A tryptophan on one of the target's helices lies at the heart of this binding site, flanked by charged side chains, with strands and loops nearby. The target is a CdiI immunity protein domain-containing protein from Burkholderiaceae, and the binder is a nanobody. Every structure and outcome here came from computation, and nothing was measured at the bench.

Target sequence: MPVALYIDDNYHYQDTDYRSGPLNFDDLEAALAEARRIVDDFLAEARQPDRGAGELFTQFKMFGPDPWIVLPGDDSPTVPFSAWDYARERCRELCTGPSQ

Starting nanobody: QVQLQESGGGLVMTGGSLRLSCAVSGRTSRVFGAAWFRQAPGKEREFVSGMDLTSGTTYSADSVKDRFTISRDKTKNTVYLQMNSLKPEDTAVYYCAAAKITLLPDELEESDFNYWGQGTQVTVSS

Here is the predicted structure of the unmutated complex.
């Protein structure tokens, strides 16, 4: 069985009808790379010159994608990747580092 | 997809103790922080104690930090609040909350938590 990536919608986070996926991958690193890209793409689109890290992260919490990964196996264990932790750090990097 | 159920509330005399339990079910590996909040009648819900489930680091409100202890049992997916030396002002509905993010000491507000239990009443009589 492949590594599976699911994407929840933070705006509908308690509603599994709005879950996307699975996207299937041969290995964990590919799935993690895609999960990070999904969050990074949202942050890039939500970024504005006058929006600080806190405001950007609030946009993610309200409207962003919440990717998560399931490994193959009897219990289909969930990978301990938090899209919210990733987004929090990325917002700080994007808004407090050199201008991009 | 994450459900929280509190238990262990009740009536207790001033100076007494209670242990609250919060059973966490569903996709529990997506939960990275847990906390207890409380709400007294006519007041806003306030943070009581929390735990970063990744590091084990705990935080408590100043009003309770010498009396209340948050802990967990990983094998039962259960979070506890041991409440000692209870006072009438501790009377409130106590809520368990869980977060999809690791906890930081300046991010322990109601809006930082994604999942909430129904609450359990604690009443401390004189």
């Amino acid at each position: 069985m492949p590594v599976a990536l699911y994407i929840d919608d933070n705006y509908h986070y308690q509603d599994t009808d709005y879950r996307s996926g699975p996207l299937n991958f041969d290995d964990l690193e590919a799935a993690l790379a895609e999960a990070r890209r999904i969050v990074d793409d949202f942050l890039a689109e939500a970024r504005q010159p006058d929006r600080g890290a806190g405001e950007l992260f609030t946009q993610f919490k309200m409207f962003g994608p919440d990717p998560w990964i399931v490994l193959p196996g009897d219990d289909s264990p969930t990978v301990p990747f938090s899209a919210w932790d990733y987004a929090r750090e990325r917002c700080r990097e994007l808004c407090t580092g050199p201008s991009q | 997809q994450v459900q929280l159920q509190e238990s262990g509330g009740g009536l207790v005399m001033t100076g007494g103790s209670l242990r609250l339990s919060c059973a966490v079910s569903g996709r529990t590996s997506r939960v990275f922080g847990a906390a207890w909040f409380r709400q007294a009648p006519g007041k806003e819900r306030e943070f009581v104690s929390g735990m970063d489930l990744t590091s084990g680091t705990t935080y408590s409100a100043d009003s309770v930090k010498d009396r209340f202890t948050i802990s967990r049992d990983k094998t039962k997916n259960t979070v506890y609040l041991q409440m000692n030396s209870l006072k009438p002002e501790d009377t409130a509905v106590y809520y368990c909350a869980a977060a999809k993010i690791t906890l930081l000491p300046d991010e322990l507000e109601e809006s930082d938590f994604n999942y909430w239990g129904q609450g359990t009443q604690v009443t401390v009589s004189s």

Residues are numbered sequentially along each chain, without an antibody numbering scheme. The nanobody initially engaged through two loops: CDR1 lay by the target's Trp68 and Pro80, while CDR3 covered that tryptophan, Trp84. All swaps were in the nanobody, and each design was compared with the parent sequence, meaning the best one so far.

## Design 1: Positions 29, 102 and 107

Ser29 to Asn, Thr102 to Ile and Glu107 to Asp appeared, in the prediction, to impair binding severely. In CDR3, Thr102 had hydrogen-bonded to target Asp85 and Arg88, and Glu107 had paired with target Arg88 and Arg92. In CDR1, Ser29 had only grazed target Thr78. The variant could not be placed reliably, but Ile lacks a hydroxyl and Asp has less reach, so either may have hurt.

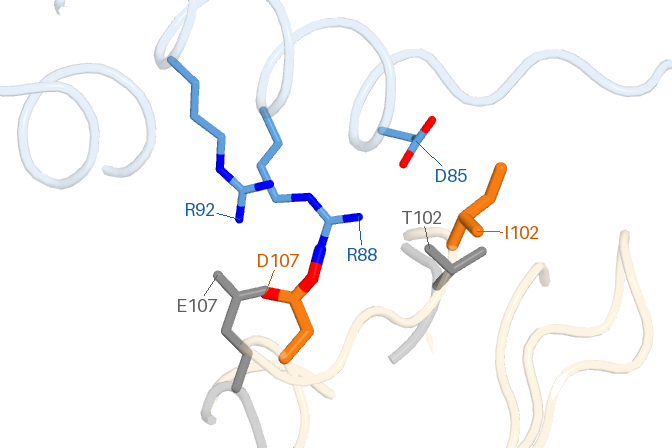
Thr102 to Ile and Glu107 to Asp beside target Asp85, Arg88 and Arg92, with old side chains gray, new ones orange and target residues blue. The close-ups each come from a single predicted structure, whose polar contacts are dashed; a bond that most other predictions lack is treated as absent in the text.

## Design 2: Positions 32, 101 and 102

With Phe32 to Gln, Ile101 to Arg and Thr102 to Glu, predicted affinity fell sharply. Phe32 had rested on the target's Pro80, Phe81 and Ser82, and Ile101 against its Phe57, Trp84, Asp85 and Arg88. No dependable pose emerged. Making both greasy side chains polar and putting an acid beside target Asp85 were all plausible liabilities.

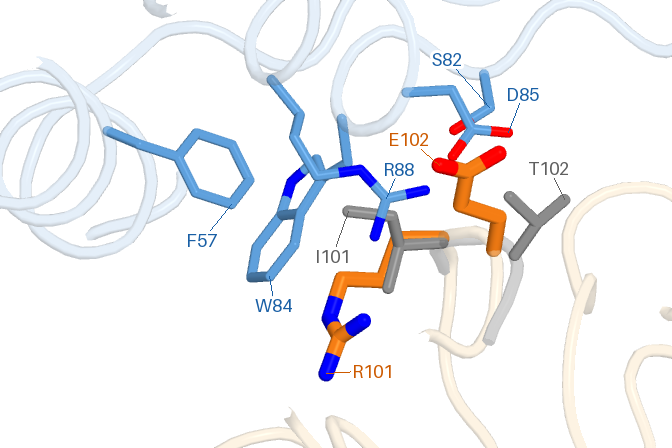
Ile101 to Arg and Thr102 to Glu, laid onto the parent's pose, near target Phe57, Trp84, Asp85 and Arg88.

## Design 3: Positions 29, 32 and 102

Computed binding was weaker for Ser29 to Thr, Phe32 to Tyr and Thr102 to Ser. These conservative swaps added a hydroxyl to the ring by target Pro80 and removed a methyl by target Asp85, but the pose was too uncertain to show which change mattered.

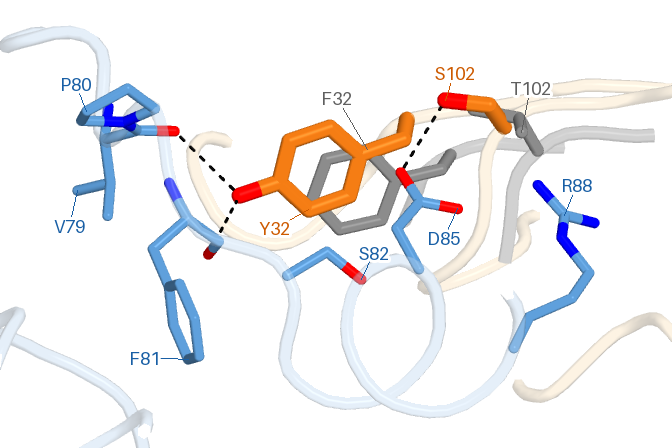
Phe32 to Tyr and Thr102 to Ser near target Pro80, Phe81, Ser82, Asp85 and Arg88.

## Design 4: Position 27

Arg27 to Ala appeared to leave predicted binding about the same. This CDR1 arginine had leaned on target Trp68 while sitting near the like charge of target Arg19. Ala made no lasting contact, so lost packing and relieved repulsion may have cancelled out. The parent sequence kept Arg27.

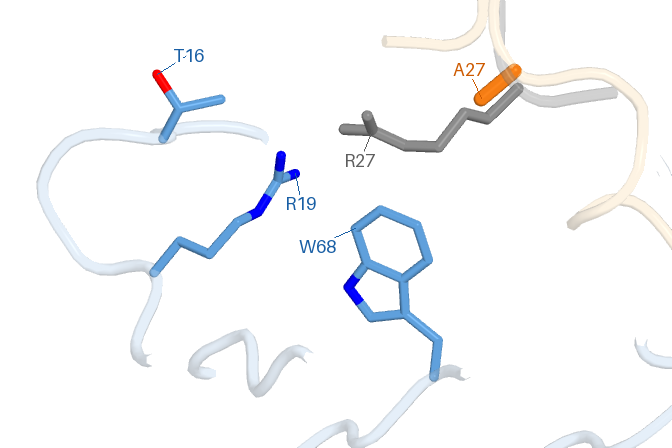
Arg27 to Ala near target Arg19 and Trp68.

## Design 5: Positions 30, 104 and 115

Arg30 to Lys, Leu104 to Phe and Tyr115 to Arg sent predicted affinity down. Arg30 had formed salt bridges with target Asp8 and Asp66, while Leu104 lay against target Arg88 and Tyr115 against target Tyr13. Without a trustworthy pose, the cause stayed unclear.

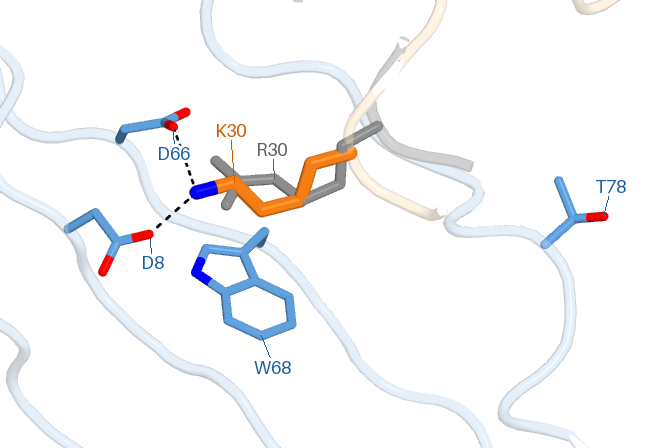
Arg30 to Lys near target Asp8, Asp66 and Trp68.

## Design 6: Position 101

Ile101 to Val gave weaker computed binding. Its pose was uncertain, but this was a lone swap that removed just one carbon. Val was probably too short to fill the space by target Phe57 and Trp84.

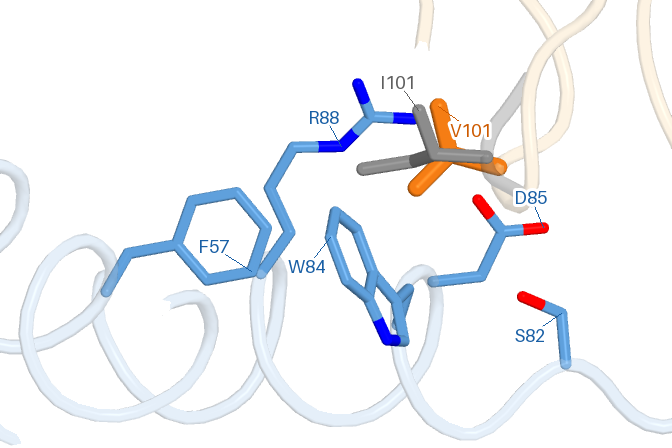
Ile101 to Val near target Phe57, Trp84, Asp85 and Arg88.

## Design 7: Positions 30, 102 and 115

Arg30 to Lys, Thr102 to Gly and Tyr115 to Asp were predicted to impair binding. Lys kept the positive charge, but Gly gave up the hydroxyl facing target Asp85 and Arg88, and Asp gave up the ring beside target Tyr13. The new contacts could not be read with confidence.

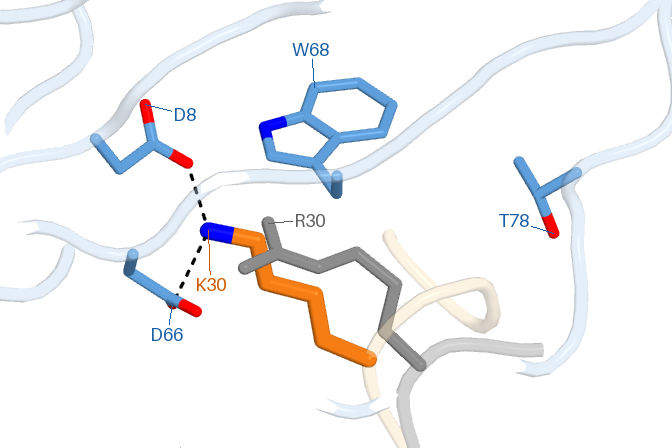
Arg30 to Lys beside target Asp8, Asp66, Trp68 and Thr78.

## Design 8: Position 101

With Ile101 to Met, predicted affinity rose, and this became the parent sequence. Met stayed against target Phe57 and Trp84 but drew away from Asp85 and Arg88, while the binder's Asn114 and Tyr115 lost their hold on target Tyr13. The gain thus came with fewer contacts. A flexible, unbranched side chain may simply have fitted the aromatic rings better.

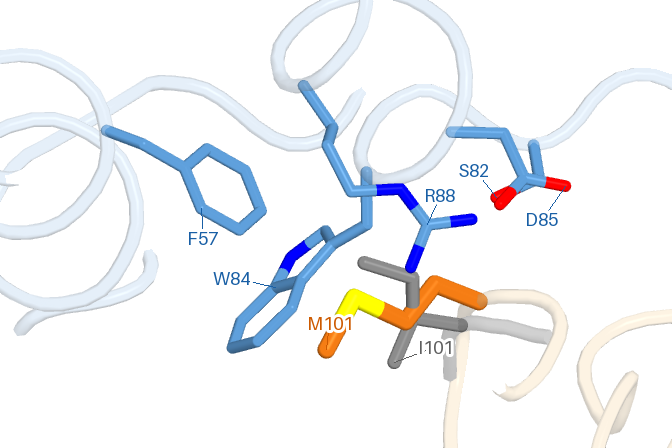
Ile101 to Met near target Phe57, Trp84, Asp85 and Arg88.

## Design 9: Positions 30, 32 and 100

Computed binding weakened with Arg30 to Ile, Phe32 to Leu and Lys100 to Asn. Ile lost the salt bridges and merely brushed target Val79, and Leu slipped off target Pro80. Asn kept the backbone hydrogen bond to target Ser82 but replaced Lys100's salt bridge to target Asp66 with a neutral hydrogen bond. New contacts with target Tyr13 and Lys61 evidently did not compensate.

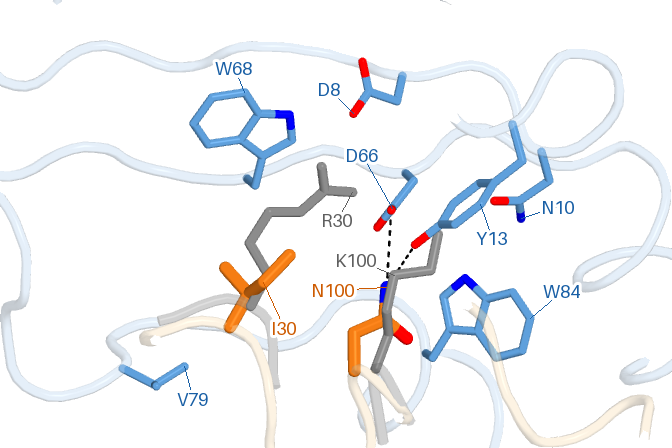
Lys100 to Asn and Arg30 to Ile near target Asp8, Tyr13, Asp66, Val79 and Trp84.

## Design 10: Positions 30, 32 and 101

Arg30 to Glu, Phe32 to Ile and Met101 to Gln appeared to damage predicted binding badly, leaving no credible pose. Glu may have been repelled by target Asp8 and Asp66. Ile removed the ring by target Pro80, and Gln offered a polar tip to target Phe57 and Trp84.

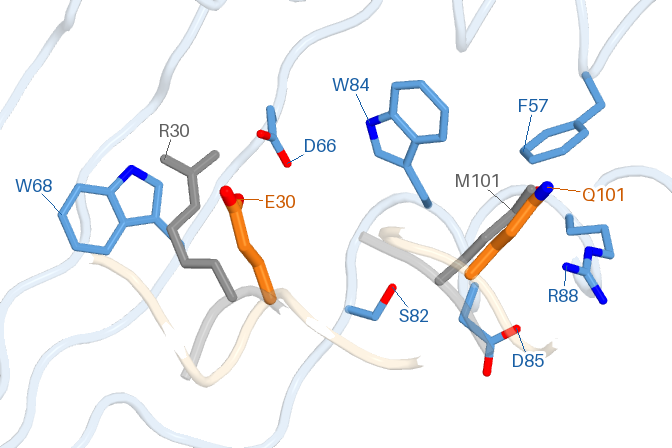
Met101 to Gln and Arg30 to Glu near target Phe57, Asp66, Trp68 and Trp84.

## Design 11: Positions 30, 111 and 115

Arg30 to Leu, Ser111 to Asp and Tyr115 to Asn raised predicted affinity, and all three entered the parent sequence. Leu gave up the salt bridges, escaped the repulsion from target Arg19, and settled against target Trp68 and Thr78. Asp111 paired with target Lys61, which Ser had only skimmed. Asn115 hydrogen-bonded to target Tyr13, where Tyr115 had no longer held steady. Any of these could have helped.

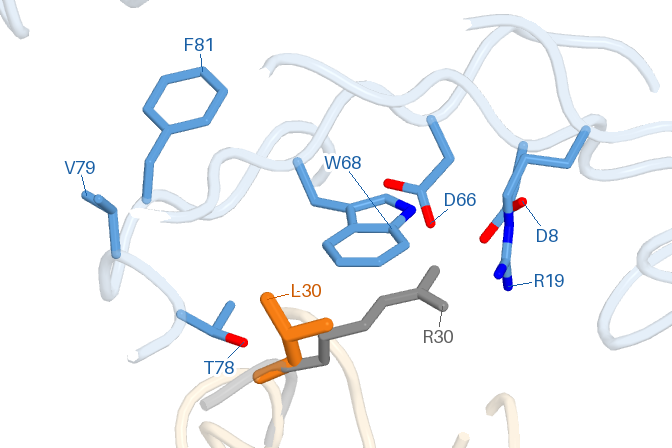
Arg30 to Leu near target Asp8, Arg19, Asp66, Trp68 and Thr78.

## Design 12: Positions 101, 102 and 104

The computed result for Met101 to Ile, Thr102 to Asn and Leu104 to Ile was weaker binding. Ile101 and Ile104 both lay against target Arg88, and the binder's Glu107 lost its salt bridge to it. Asn102 kept the backbone hydrogen bonds to target Asp85 and Arg88 but lost those from the side chain, a possible cost.

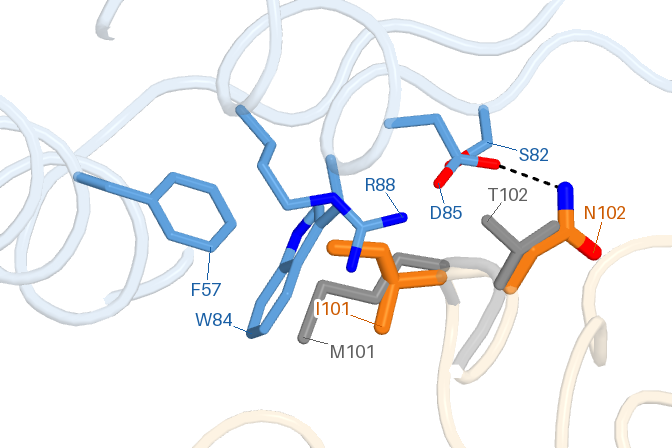
Met101 to Ile and Thr102 to Asn near target Phe57, Trp84, Asp85 and Arg88.

## Design 13: Positions 32, 102 and 104

Phe32 to Val, Thr102 to Ile and Leu104 to Phe were predicted to impair binding greatly, and the nanobody could not be placed with confidence. Val offered less surface to the target's Pro80 loop, Ile had no hydroxyl for target Asp85, and Phe added bulk by target Arg88. Their separate effects were unknown.

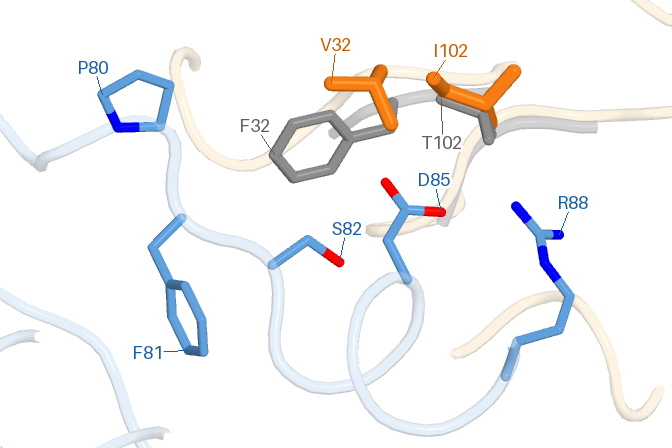
Thr102 to Ile and Phe32 to Val near target Pro80, Phe81, Ser82, Asp85 and Arg88.

## Design 14: Positions 30, 101 and 115

After Leu30 to Arg, Met101 to Arg and Asn115 to Tyr, predicted affinity dropped steeply. Arg30 regained its salt bridges, but Tyr115 let go of target Tyr13. Arg101 lost target Phe57 and brought its charge close to target Lys61 and Arg88, a likely source of repulsion. The binder's Asp111 also parted from Lys61.

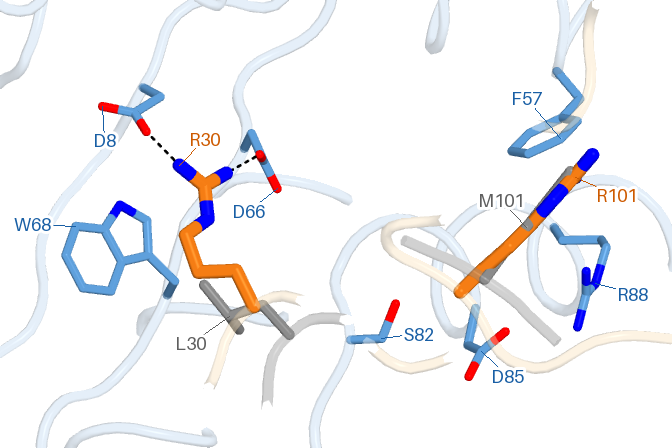
Met101 to Arg and Leu30 to Arg near target Asp8, Phe57, Asp66, Trp68 and Arg88.

## Design 15: Positions 29, 111 and 114

Computed binding was tighter with Ser29 to Lys, Asp111 to Gln and Asn114 to Thr, which made the new parent sequence. The contacts did not explain the gain. Lys29 lay against target Thr78 as Ser had, Thr114 met target Tyr13 and Trp84 as Asn had, and Gln111 actually gave up the salt bridge to target Lys61.

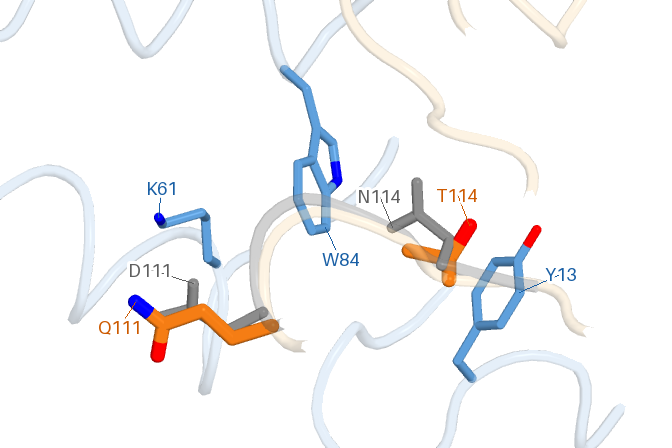
Asn114 to Thr and Asp111 to Gln near target Tyr13, Lys61 and Trp84.

## Design 16: Position 30

Leu30 to Pro appeared to impair binding in the model. Pro only skimmed target Trp68, Thr78 and Val79, and CDR1 rearranged: Arg27 left Trp68, and Lys29 swung from Thr78 to target Asp8 and Asp66. Those new salt bridges apparently could not make up for Leu's packing or Pro's constraint on the backbone.

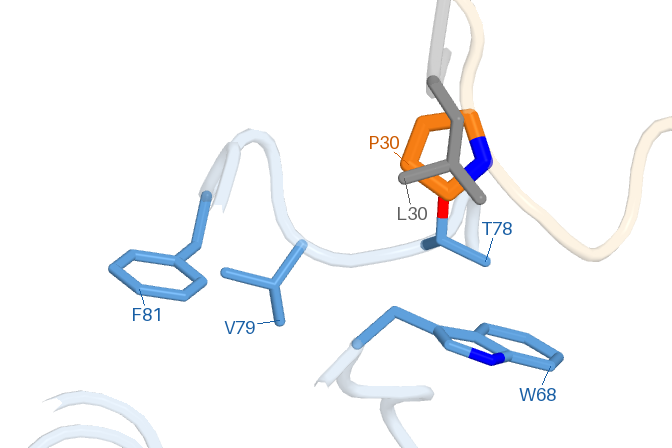
Leu30 to Pro near target Trp68, Thr78 and Val79.

## Design 17: Position 101

Met101 to Ile cut predicted affinity sharply. Ile added contacts with target Asp85 and Arg88, and the binder's Glu107 and Glu109 gained salt bridges to target Arg92 and Lys61, respectively. Contacts alone did not explain the loss, but this lone swap confirmed the predicted preference for Met, perhaps a matter of shape.

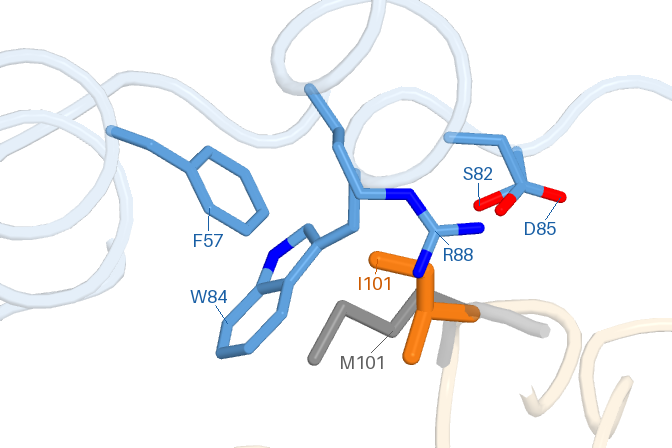
Met101 to Ile near target Phe57, Trp84, Asp85 and Arg88.

## Design 18: Positions 29, 30 and 102

Lys29 to Asn, Leu30 to Arg and Thr102 to Ser gave weaker computed binding. Asn loosened from target Thr78. Arg restored the salt bridges to target Asp8 and Asp66, along with the unfavorable closeness to Arg19. Ser lost Thr's side-chain hydrogen bond to target Arg88 and its snug fit against Asp85, suggesting that a hydroxyl alone may not be enough.

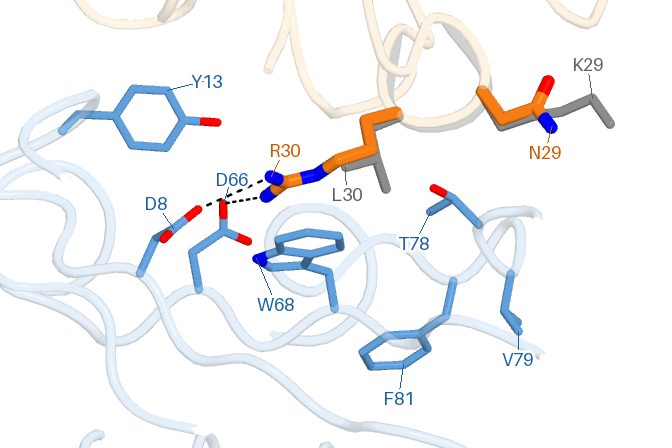
Leu30 to Arg and Lys29 to Asn near target Asp8, Asp66, Trp68 and Thr78.

## Design 19: Positions 30, 112 and 114

Leu30 to Ile, Asp112 to Gly and Thr114 to Val were predicted to weaken binding greatly. Ile left target Trp68 and Thr78 for a glancing contact with Val79, and Gly erased the salt bridge to target Lys61. Val kept Thr's contacts with target Tyr13 and Trp84, making the other two swaps likelier causes.

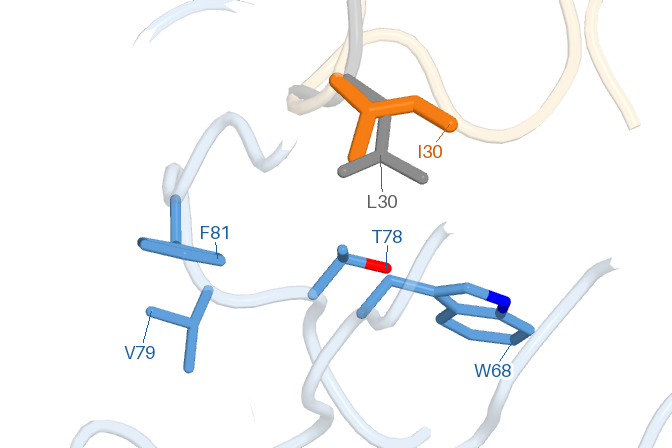
Leu30 to Ile near target Trp68, Thr78 and Val79.

## What this target wants

The best overall was design 15, carrying Lys29, Leu30, Met101, Gln111, Thr114 and Asn115. Its predicted binding was far better than the starting nanobody's, though confidence in the modelled interface was only moderate.

Final nanobody: QVQLQESGGGLVMTGGSLRLSCAVSGRTKLVFGAAWFRQAPGKEREFVSGMDLTSGTTYSADSVKDRFTISRDKTKNTVYLQMNSLKPEDTAVYYCAAAKMTLLPDELEEQDFTNWGQGTQVTVSS

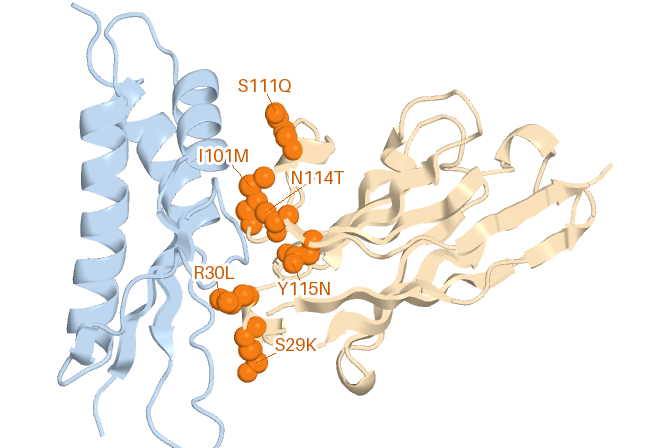
The whole final complex, with the target pale blue, the binder pale orange and side chains that differ from the start as orange spheres.

The clearest preference in the predictions was for a long, flexible, hydrophobic side chain at binder position 101, against target Phe57 and Trp84. Met beat Ile, and Ile beat Val. In CDR1, they favored Leu30 against target Trp68 and Thr78, and Phe32 over the Pro80 loop. Every design that replaced Phe32 or Thr102 fared worse, although always alongside other swaps.

Around that core, the favored design matched the target's polar groups: binder Thr102 with Asp85 and Arg88, Lys100 with Asp66, Glu107 with Arg88, Asp112 with Lys61, and Asn115 with Tyr13.

The predictions argued against beta-branched residues at 101 and Pro at 30 and, less directly, against polar or positive residues at 101 and Ile or Glu at 30. Nor did they reward extra salt bridges for their own sake: a close hydrophobic fit seemed to matter more.